# Swapping side chains in a minibinder against an archaeal nucleotidyltransferase domain

A tyrosine, the second of an adjacent pair, sits on an aromatic-rich helix of the target, a nucleotidyltransferase domain-containing protein from a Candidatus Woesearchaeota archaeon. The binding site extends from this helix across a proline-bearing loop to polar residues on the strands. All structures and outcomes described here are computed, and none has been measured.

Target sequence: MNIKSIVSQLRKLDTKHRIKFILLFGSSATGKNTPMSDIDIAVYYEGTKEERFRFRMKASGHLPDKADVHIFQDVPLTVQKEMLQGKVVYVGDKNVLYDKNFRVMKEFNRFEKYYNECIEAYETA

Starting binder sequence: SKEKKQLREKIIKMLKILKKKVKSEKAKEFVENLLDFVENNKGISKTILKILLPLAEQMMKKI

A model of the two together, with the target as the first chain:
């Protein structure tokens, strides 16, 4: 199953039109994948945390084991940054995509400061 | 699957050590958020674990 088929299946499962974007990340996004590689997919799903969890489980049950589906809102900031550096494979709402891209980069710059503080605190301890 | 389990457990061990050693409340919150994510998500893909591993290692090595 290729990424086009995966996106089609995800949109079919999204009967309430809550997916706002889908990203391809990891080796599949960089072109370094093989036929045996996992396909890493990030879905931005507008809903409560419980609704996002249920959608992730439903999507995983309808896709091959090599397709790893993650909900964009439910991963740490550093992972979100890596996801956004991948390929955009579906846009349901471009304003949501643009907003999240700006917000993640802004917050990552702030967390870069906290990351450096973590390293410095360990060194002085 | 065995590799994923071992990698996940290694990251958890490092994050628990970091949680005890960092002194800034904001750095502690950053580490706690990572630890919570990894501990409560056994279905984490190998790709995500490989994103988090060098971050945790770098923090453990003081660089």
């Amino acid at each position: 199953m290729n990424i086009k088929s995966i996106v089609s299946q995800l949109r079919k499962l999204d009967t309430k039109h809550r997916i706002k974007f889908i990203l391809l990340f990891g080796s599949s996004a960089t072109g370094k994948n093989t036929p045996m590689s996992d396909i890493d997919i990030a879905v931005y799903y507008e809903g409560t945390k419980e609704e996002r969890f249920r959608f992730r489980m439903k999507a995983s049950g309808h896709l091959p084991d090599k397709a790893d589906v993650h909900i964009f809102q439910d991963v740490p900031l550093t992972v979100q940054k890596e996801m956004l550096q991948g390929k955009v494979v579906y846009v349901g709402d471009k304003n949501v995509l643009y907003d999240k891209n700006f917000r993640v980069m802004k917050e990552f710059n702030r967390f870069e400061k906290y990351y450096n503080e973590c390293i410095e605190a360990y060194e002085t301890a | 699957s065995k590799e994923k389990k071992q990698l996940r457990e290694k990251i958890i061990k490092m994050l628990k050590i970091l949680k005890k050693k960092v002194k800034s409340e904001k750095a502690k919150e950053f580490v706690e958020n990572l630890l919570d994510f990894v501990e409560n998500n056994k279905g984490i893909s190998k790709t995500i674990l490989k994103i988090l591993l060098p971050l945790a290692e770098q923090m453990m090595k003081k660089i």

The 63-residue binder meets the target through its second and third helices and nearby loops. Each round applies one or more swaps to the current lead, the best design up to that point. Swapped residues always belong to the binder.

## Leu55Pro + Gln58Asp + Lys62Leu

With Leu55Pro + Gln58Asp + Lys62Leu, the binder is expected to bind about as tightly as before, and the starting design remains the lead. In the third helix, Leu55 gives up its packing and Gln58 its hydrogen bond with target Tyr115. Leu62 keeps the contact with target Tyr122 and adds Ala125. New backbone hydrogen bonds from binder Lys23 and Ser24 to target Glu117 may offset the losses.

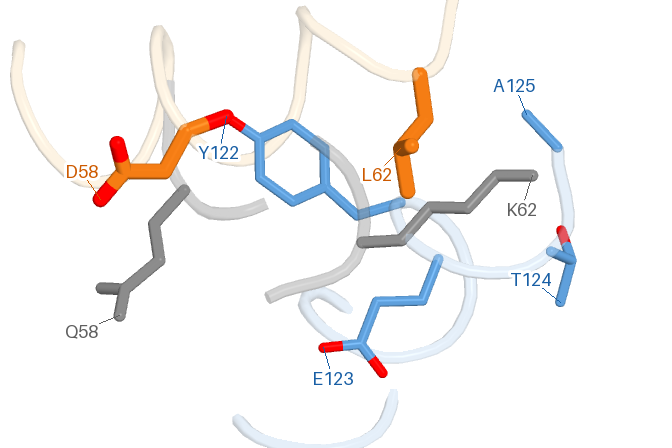
Lys62Leu and Gln58Asp near target Tyr122 and Ala125, with the old binder laid onto the new pose, old side chains gray, new ones orange and target residues blue. Only one of the repeated predictions is pictured each time, with dashes for its possible hydrogen bonds; the text follows the consensus of the predictions, so the two can differ.

## Leu55Phe

Leu55Phe likely binds more tightly, according to the prediction, and becomes the current lead. The side chain leaves target Tyr115 and rests on Thr78. The gain comes despite lost hydrogen bonds to target Arg56 and Asp40, which suggests that the broad ring fills this part of the interface better than leucine.

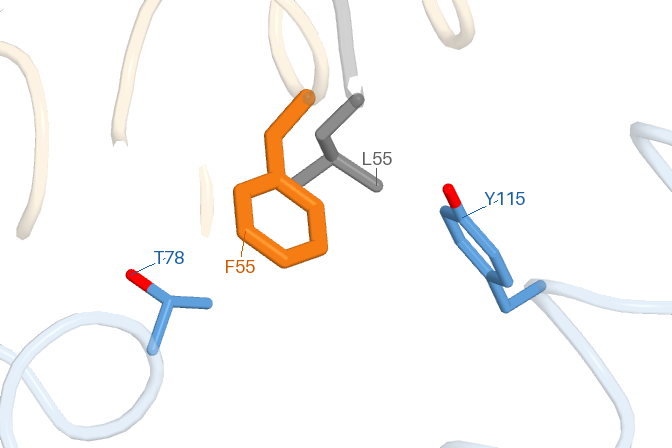
Leu55Phe with target Thr78 and Tyr115.

## Ala27Ile + Glu57Lys + Lys62Gly

Ala27Ile + Glu57Lys + Lys62Gly is judged far better in computed binding, and all three swaps are carried forward. In the second helix, Ala27 has no lasting target contact in the lead, whereas isoleucine nestles against target Phe111, Tyr114, Tyr115 and Cys118. Position 57 stays clear of the target, and Gly62 only grazes Ile119, on which the lysine rested. Burial of the isoleucine among aromatic rings is a plausible cause, although no swap is tested alone.

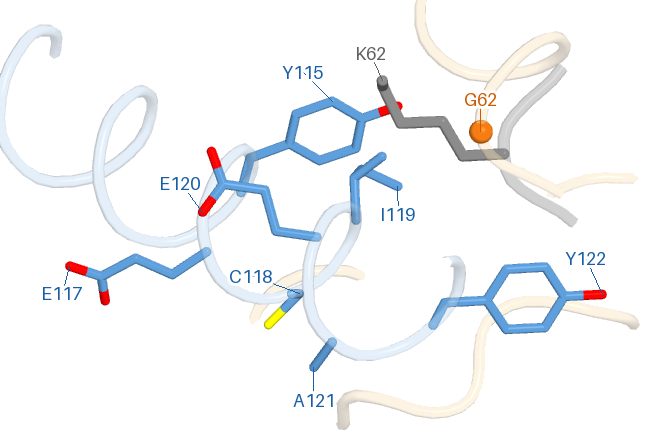
Lys62Gly beside the target stretch that includes Tyr115, Ile119 and Tyr122.

## Phe30Leu + Ser45Thr + Ile51Asn

The predicted effect of Phe30Leu + Ser45Thr + Ile51Asn is strongly detrimental, and the lead is kept. In the lead, Phe30 lies against target Leu77 and Phe111, the loop residue Ser45 against Asp68, and Ile51 against Phe25 and Glu82. The variant cannot be placed reliably, so its contacts are unknown. Shrinking one hydrophobic side chain while making another polar may weaken two patches at once.

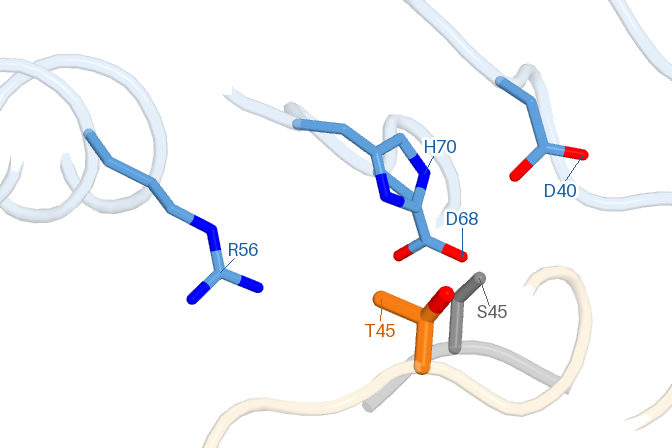
Ser45Thr with target Asp40, Arg56, Asp68 and His70.

## Leu52Phe

Set against the current lead, Leu52Phe ranks far lower for predicted binding and is discarded. Both side chains touch target Val79 from the third helix, but binder Ile27 now loses target Phe111 and binder Ile51 loses Phe25. The ring appears too bulky for a space that leucine fits, disturbing the packing on either side.

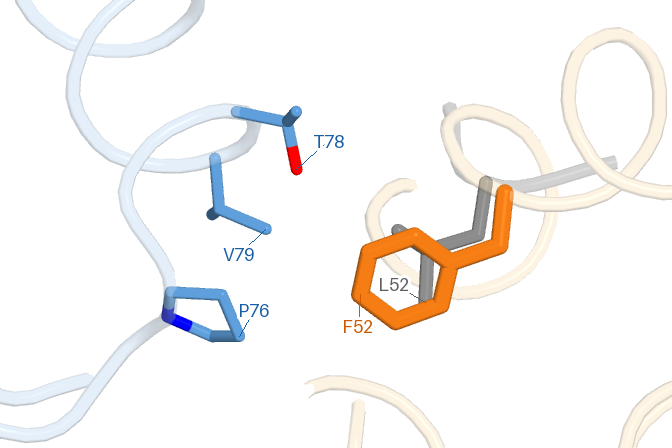
Leu52Phe with target Pro76, Thr78 and Val79.

## Phe30Ile + Phe37Tyr + Phe55Met

According to the prediction, Phe30Ile + Phe37Tyr + Phe55Met makes the binder much worse at holding the target, so none is adopted. Ile30 retains target Phe111 but loses Leu77. Tyr37 covers target Val75 and Pro76 as phenylalanine did, while Met55 keeps Thr78 and exchanges Phe108 for Phe111. Removing two aromatic rings may leave the interface underfilled, but the blame cannot be divided.

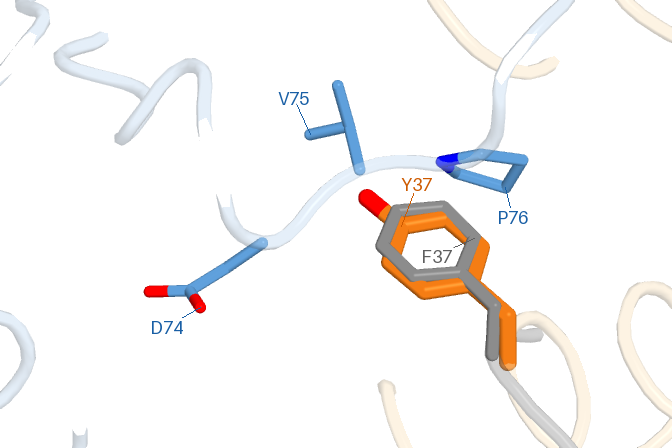
Phe37Tyr with target Asp74, Val75 and Pro76.

## Ile63Leu

With Ile63Leu, the binder is expected to bind about as tightly, and the lead is unchanged. Neither version of this last residue makes a sustained target contact, so exchanging one isomer for the other probably matters little.

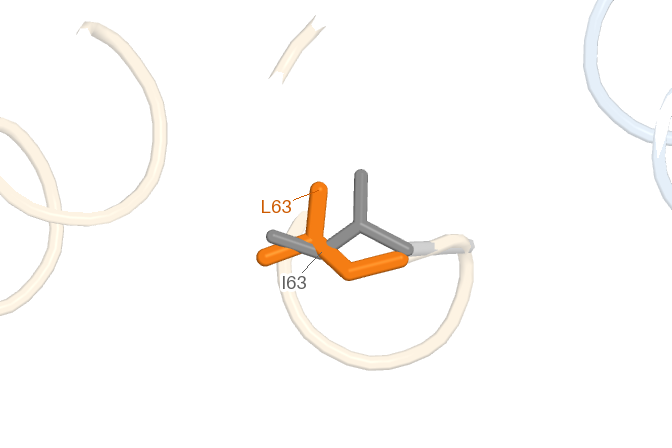
Ile63Leu, with no target residue near enough to be drawn.

## Ile51Lys + Leu52Gln + Met59Leu

Ile51Lys + Leu52Gln + Met59Leu is modelled as a far looser binder and is set aside. Lys51 keeps target Glu82 but loses Phe25. Gln52 stays on target Val79 and adds a hydrogen bond to Thr78, while Leu59 still touches Tyr115 without the earlier backbone hydrogen bond. Binder Ser24 and Ile27 also lose target Tyr114. Burying polar groups in place of hydrocarbon probably costs more than the new bonds repay.

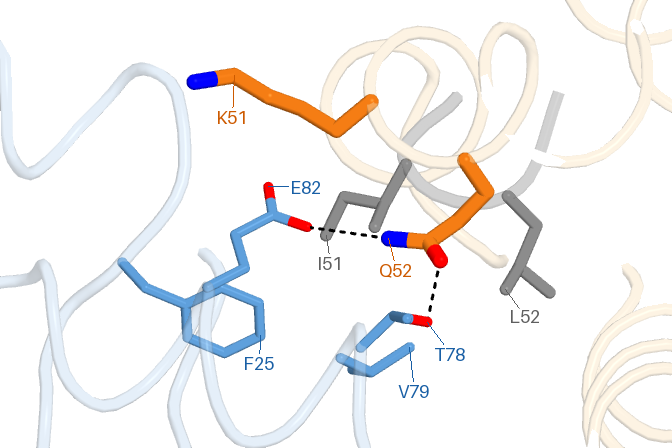
Leu52Gln and Ile51Lys with target Phe25, Thr78, Val79 and Glu82.

## Arg8Lys + Leu34Ile + Met60Leu

Arg8Lys + Leu34Ile + Met60Leu is judged better in predicted binding and becomes the current lead. Position 8, in the first helix, remains out of contact, Ile34 sits on target Pro76 as leucine did, and Leu60 just brushes Tyr115. Elsewhere, hydrogen bonds form from binder Lys23 to target Tyr122 and from binder Asn41 and Gly43 to target Arg56. The swaps may subtly reseat the binder, but their own contacts do not explain the gain.

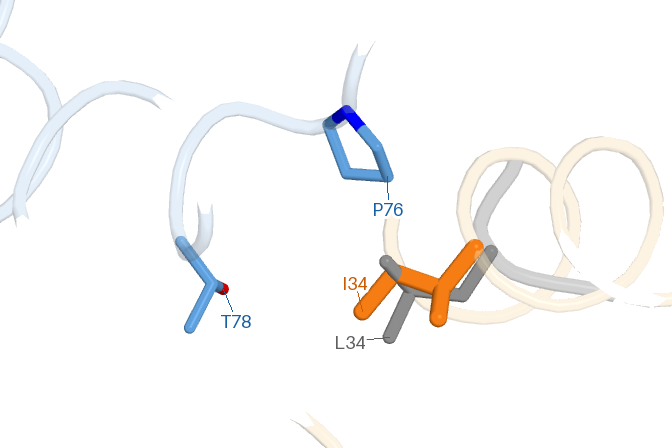
Leu34Ile with target Pro76 and Thr78.

## Ile27Val

The computed effect of Ile27Val is roughly neutral, and isoleucine is retained. Valine, one carbon shorter, no longer reaches target Cys118 but still meets Phe111, Tyr114 and Tyr115. Contact with the aromatic rings therefore seems to matter more than reaching the cysteine.

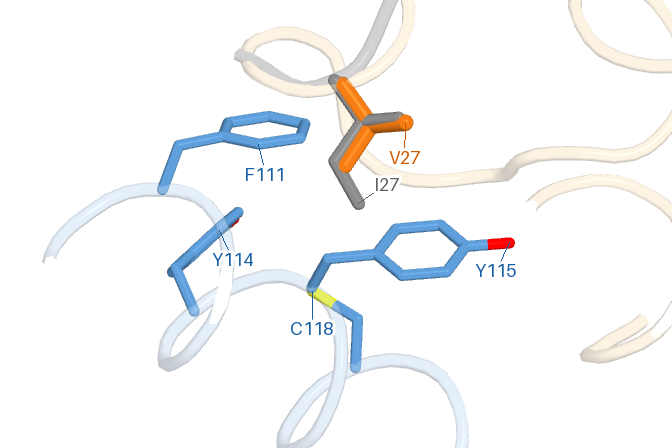
Ile27Val with target Phe111, Tyr114, Tyr115 and Cys118.

## Met59Ile

Met59Ile ranks below the current lead for predicted binding and is not kept. Methionine, late in the third helix, lies against both target Phe111 and Tyr115. Isoleucine preserves the packing and backbone hydrogen bond with Tyr115, but both it and binder Ile27 lose Phe111. A long, unbranched side chain may be needed to span the two rings, consistent with Leu59 also touching only Tyr115.

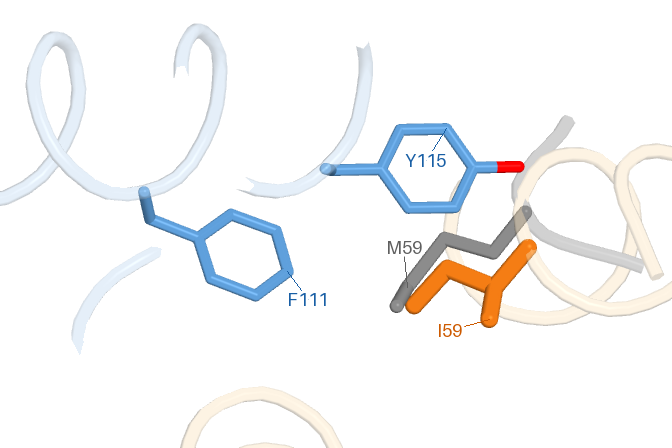
Met59Ile with target Phe111 and Tyr115.

## Val22Ile + Phe37Val + Ile63Ala

The prediction has Val22Ile + Phe37Val + Ile63Ala holding the target less well, and the lead stands. Positions 22 and 63 make only glancing contacts before and after. Val37 keeps target Pro76 but falls short of Val75, and the hydrogen bond from binder Ser45 to target His70 no longer involves the backbone. Reduced coverage of the target loop is a reasonable, though unisolated, explanation.

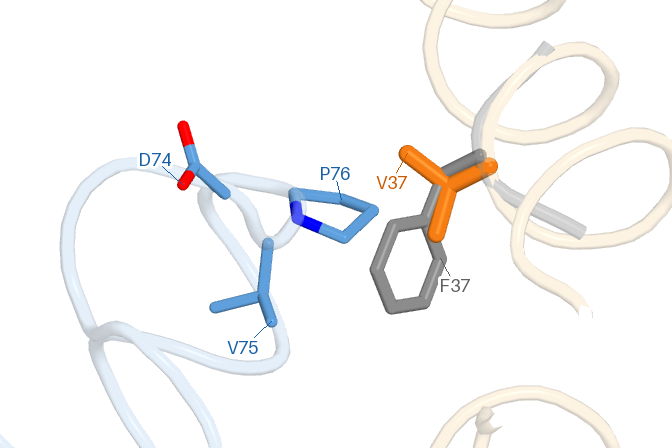
Phe37Val with target Asp74, Val75 and Pro76.

## Asn33Tyr + Phe37Tyr + Ile44Met

With Asn33Tyr + Phe37Tyr + Ile44Met, the binder is expected to bind less tightly, so the swaps are dropped. Tyr33 settles onto target Pro76, which asparagine only skimmed, and Tyr37 retains Val75 and Pro76. Met44 loses the faint loop contacts with target Arg56 and His70, and binder Ser45 loses its backbone hydrogen bond to His70. A disturbed binder loop or the added hydroxyls could be responsible.

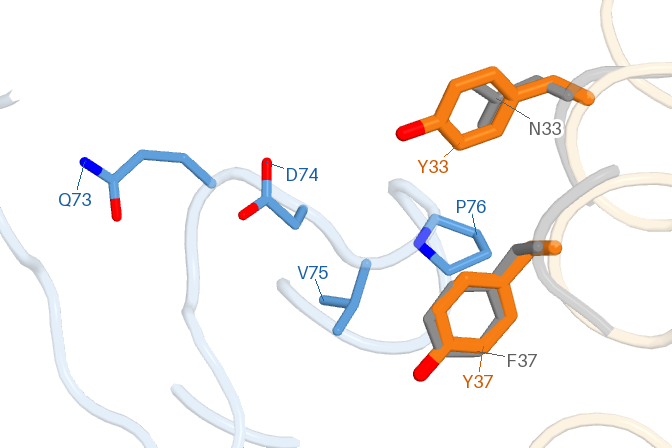
Phe37Tyr and Asn33Tyr with target Gln73, Asp74, Val75 and Pro76.

## Phe30Gln

Phe30Gln is likely a looser binder in the prediction, and phenylalanine stays. Glutamine touches target Phe111 but not Leu77, and binder Met59 also slips off Phe111. This single swap supports the inference that position 30 needs a large ring to bridge Leu77 and Phe111, in keeping with the poorer predictions for the combinations containing leucine or isoleucine here.

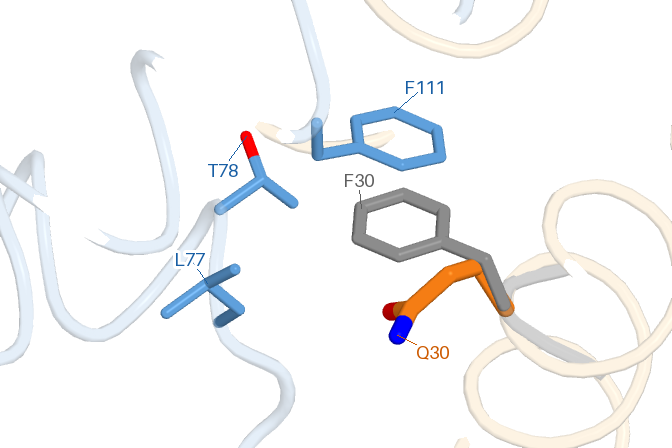
Phe30Gln with target Leu77, Thr78 and Phe111.

## Ile34His

Ile34His is judged about equivalent in modelled binding, leaving the lead in place. Histidine keeps the contact with target Pro76 and also packs against and hydrogen bonds to Thr78. The new bond may merely repay the cost of taking a polar ring out of water.

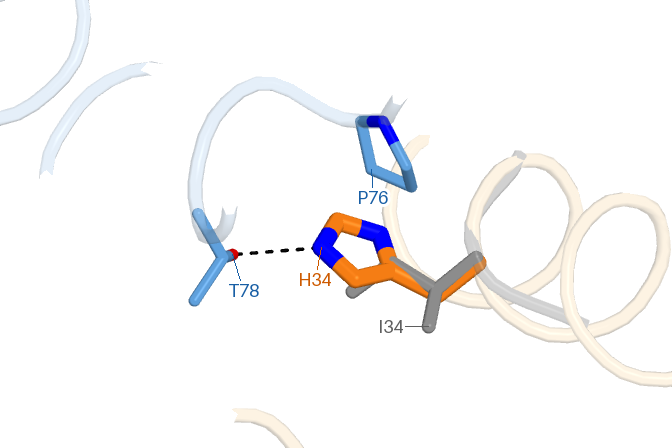
Ile34His with target Pro76 and Thr78.

## Lys23Met + Ile44His + Ile51Tyr

The predicted effect of Lys23Met + Ile44His + Ile51Tyr is detrimental, and none is carried forward. Met23 adds packing to the existing backbone hydrogen bond with target Tyr122, and His44 only grazes His70. Tyr51 keeps target Phe25 and Glu82 and hydrogen bonds to the backbone of Gly26. Against these additions, binder Ser45 again loses its backbone bond to target His70, a possible sign of strain in the loop.

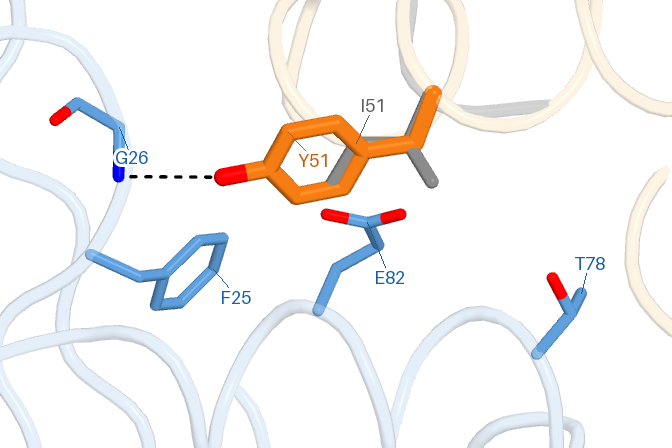
Ile51Tyr with target Phe25, Gly26, Thr78 and Glu82.

## Lys23Glu

Lys23Glu ranks about level with the current lead for predicted binding and is not adopted. The backbone hydrogen bond to target Tyr122 survives the charge reversal, as it survived methionine, suggesting that this loop position contributes mainly through its main chain.

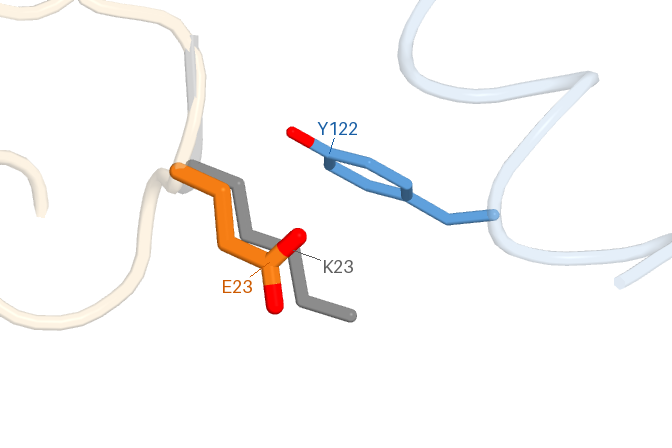
Lys23Glu with target Tyr122.

## The resulting design

The best design overall carries Arg8Lys + Ala27Ile + Leu34Ile + Leu55Phe + Glu57Lys + Met60Leu + Lys62Gly. It is predicted to bind far better than the starting binder, and its interface is modelled with confidence.

Final binder sequence: SKEKKQLKEKIIKMLKILKKKVKSEKIKEFVENILDFVENNKGISKTILKILLPFAKQMLKGI

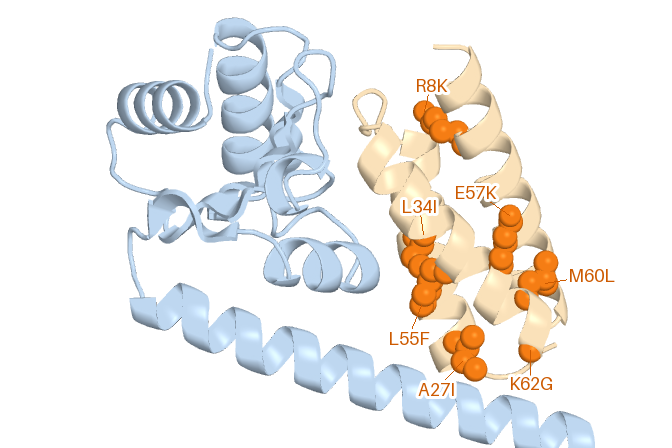
The whole final complex, with the target pale blue, the binder pale orange and the side chains that differ from the start as orange spheres.

## What this target wants from a binder

The predictions favor well-fitted hydrophobic side chains around target Phe111, Tyr114 and Tyr115. Binder position 27 suits isoleucine or valine, position 30 a phenylalanine that also reaches target Leu77, and position 59 a flexible methionine. At binder position 55, phenylalanine is favored against target Thr78 and Phe108.

Over target Phe25 and Val79, the favored design uses aliphatic residues: binder Ile48, Ile51 and Leu52. Leu52 has the most direct support, since Ile48 is never varied and Ile51 only in combinations. The preference for binder Phe37 over target Val75 and Pro76 likewise rests on combined swaps. At the polar end, the favored design keeps hydrogen bonds from binder Asn41, Gly43, Ser45 and Thr47 to target Arg56, Asp40 and His70.

Binder positions 23, 34 and 63 tolerate the single swaps tried. The predictions argue against a ring at 52, isoleucine at 59 and loss of the ring at 30, and more tentatively against polar residues at 51 and 52. An extra hydrogen bond does not by itself improve predicted binding, and preserving the hydrophobic fit appears to count for more.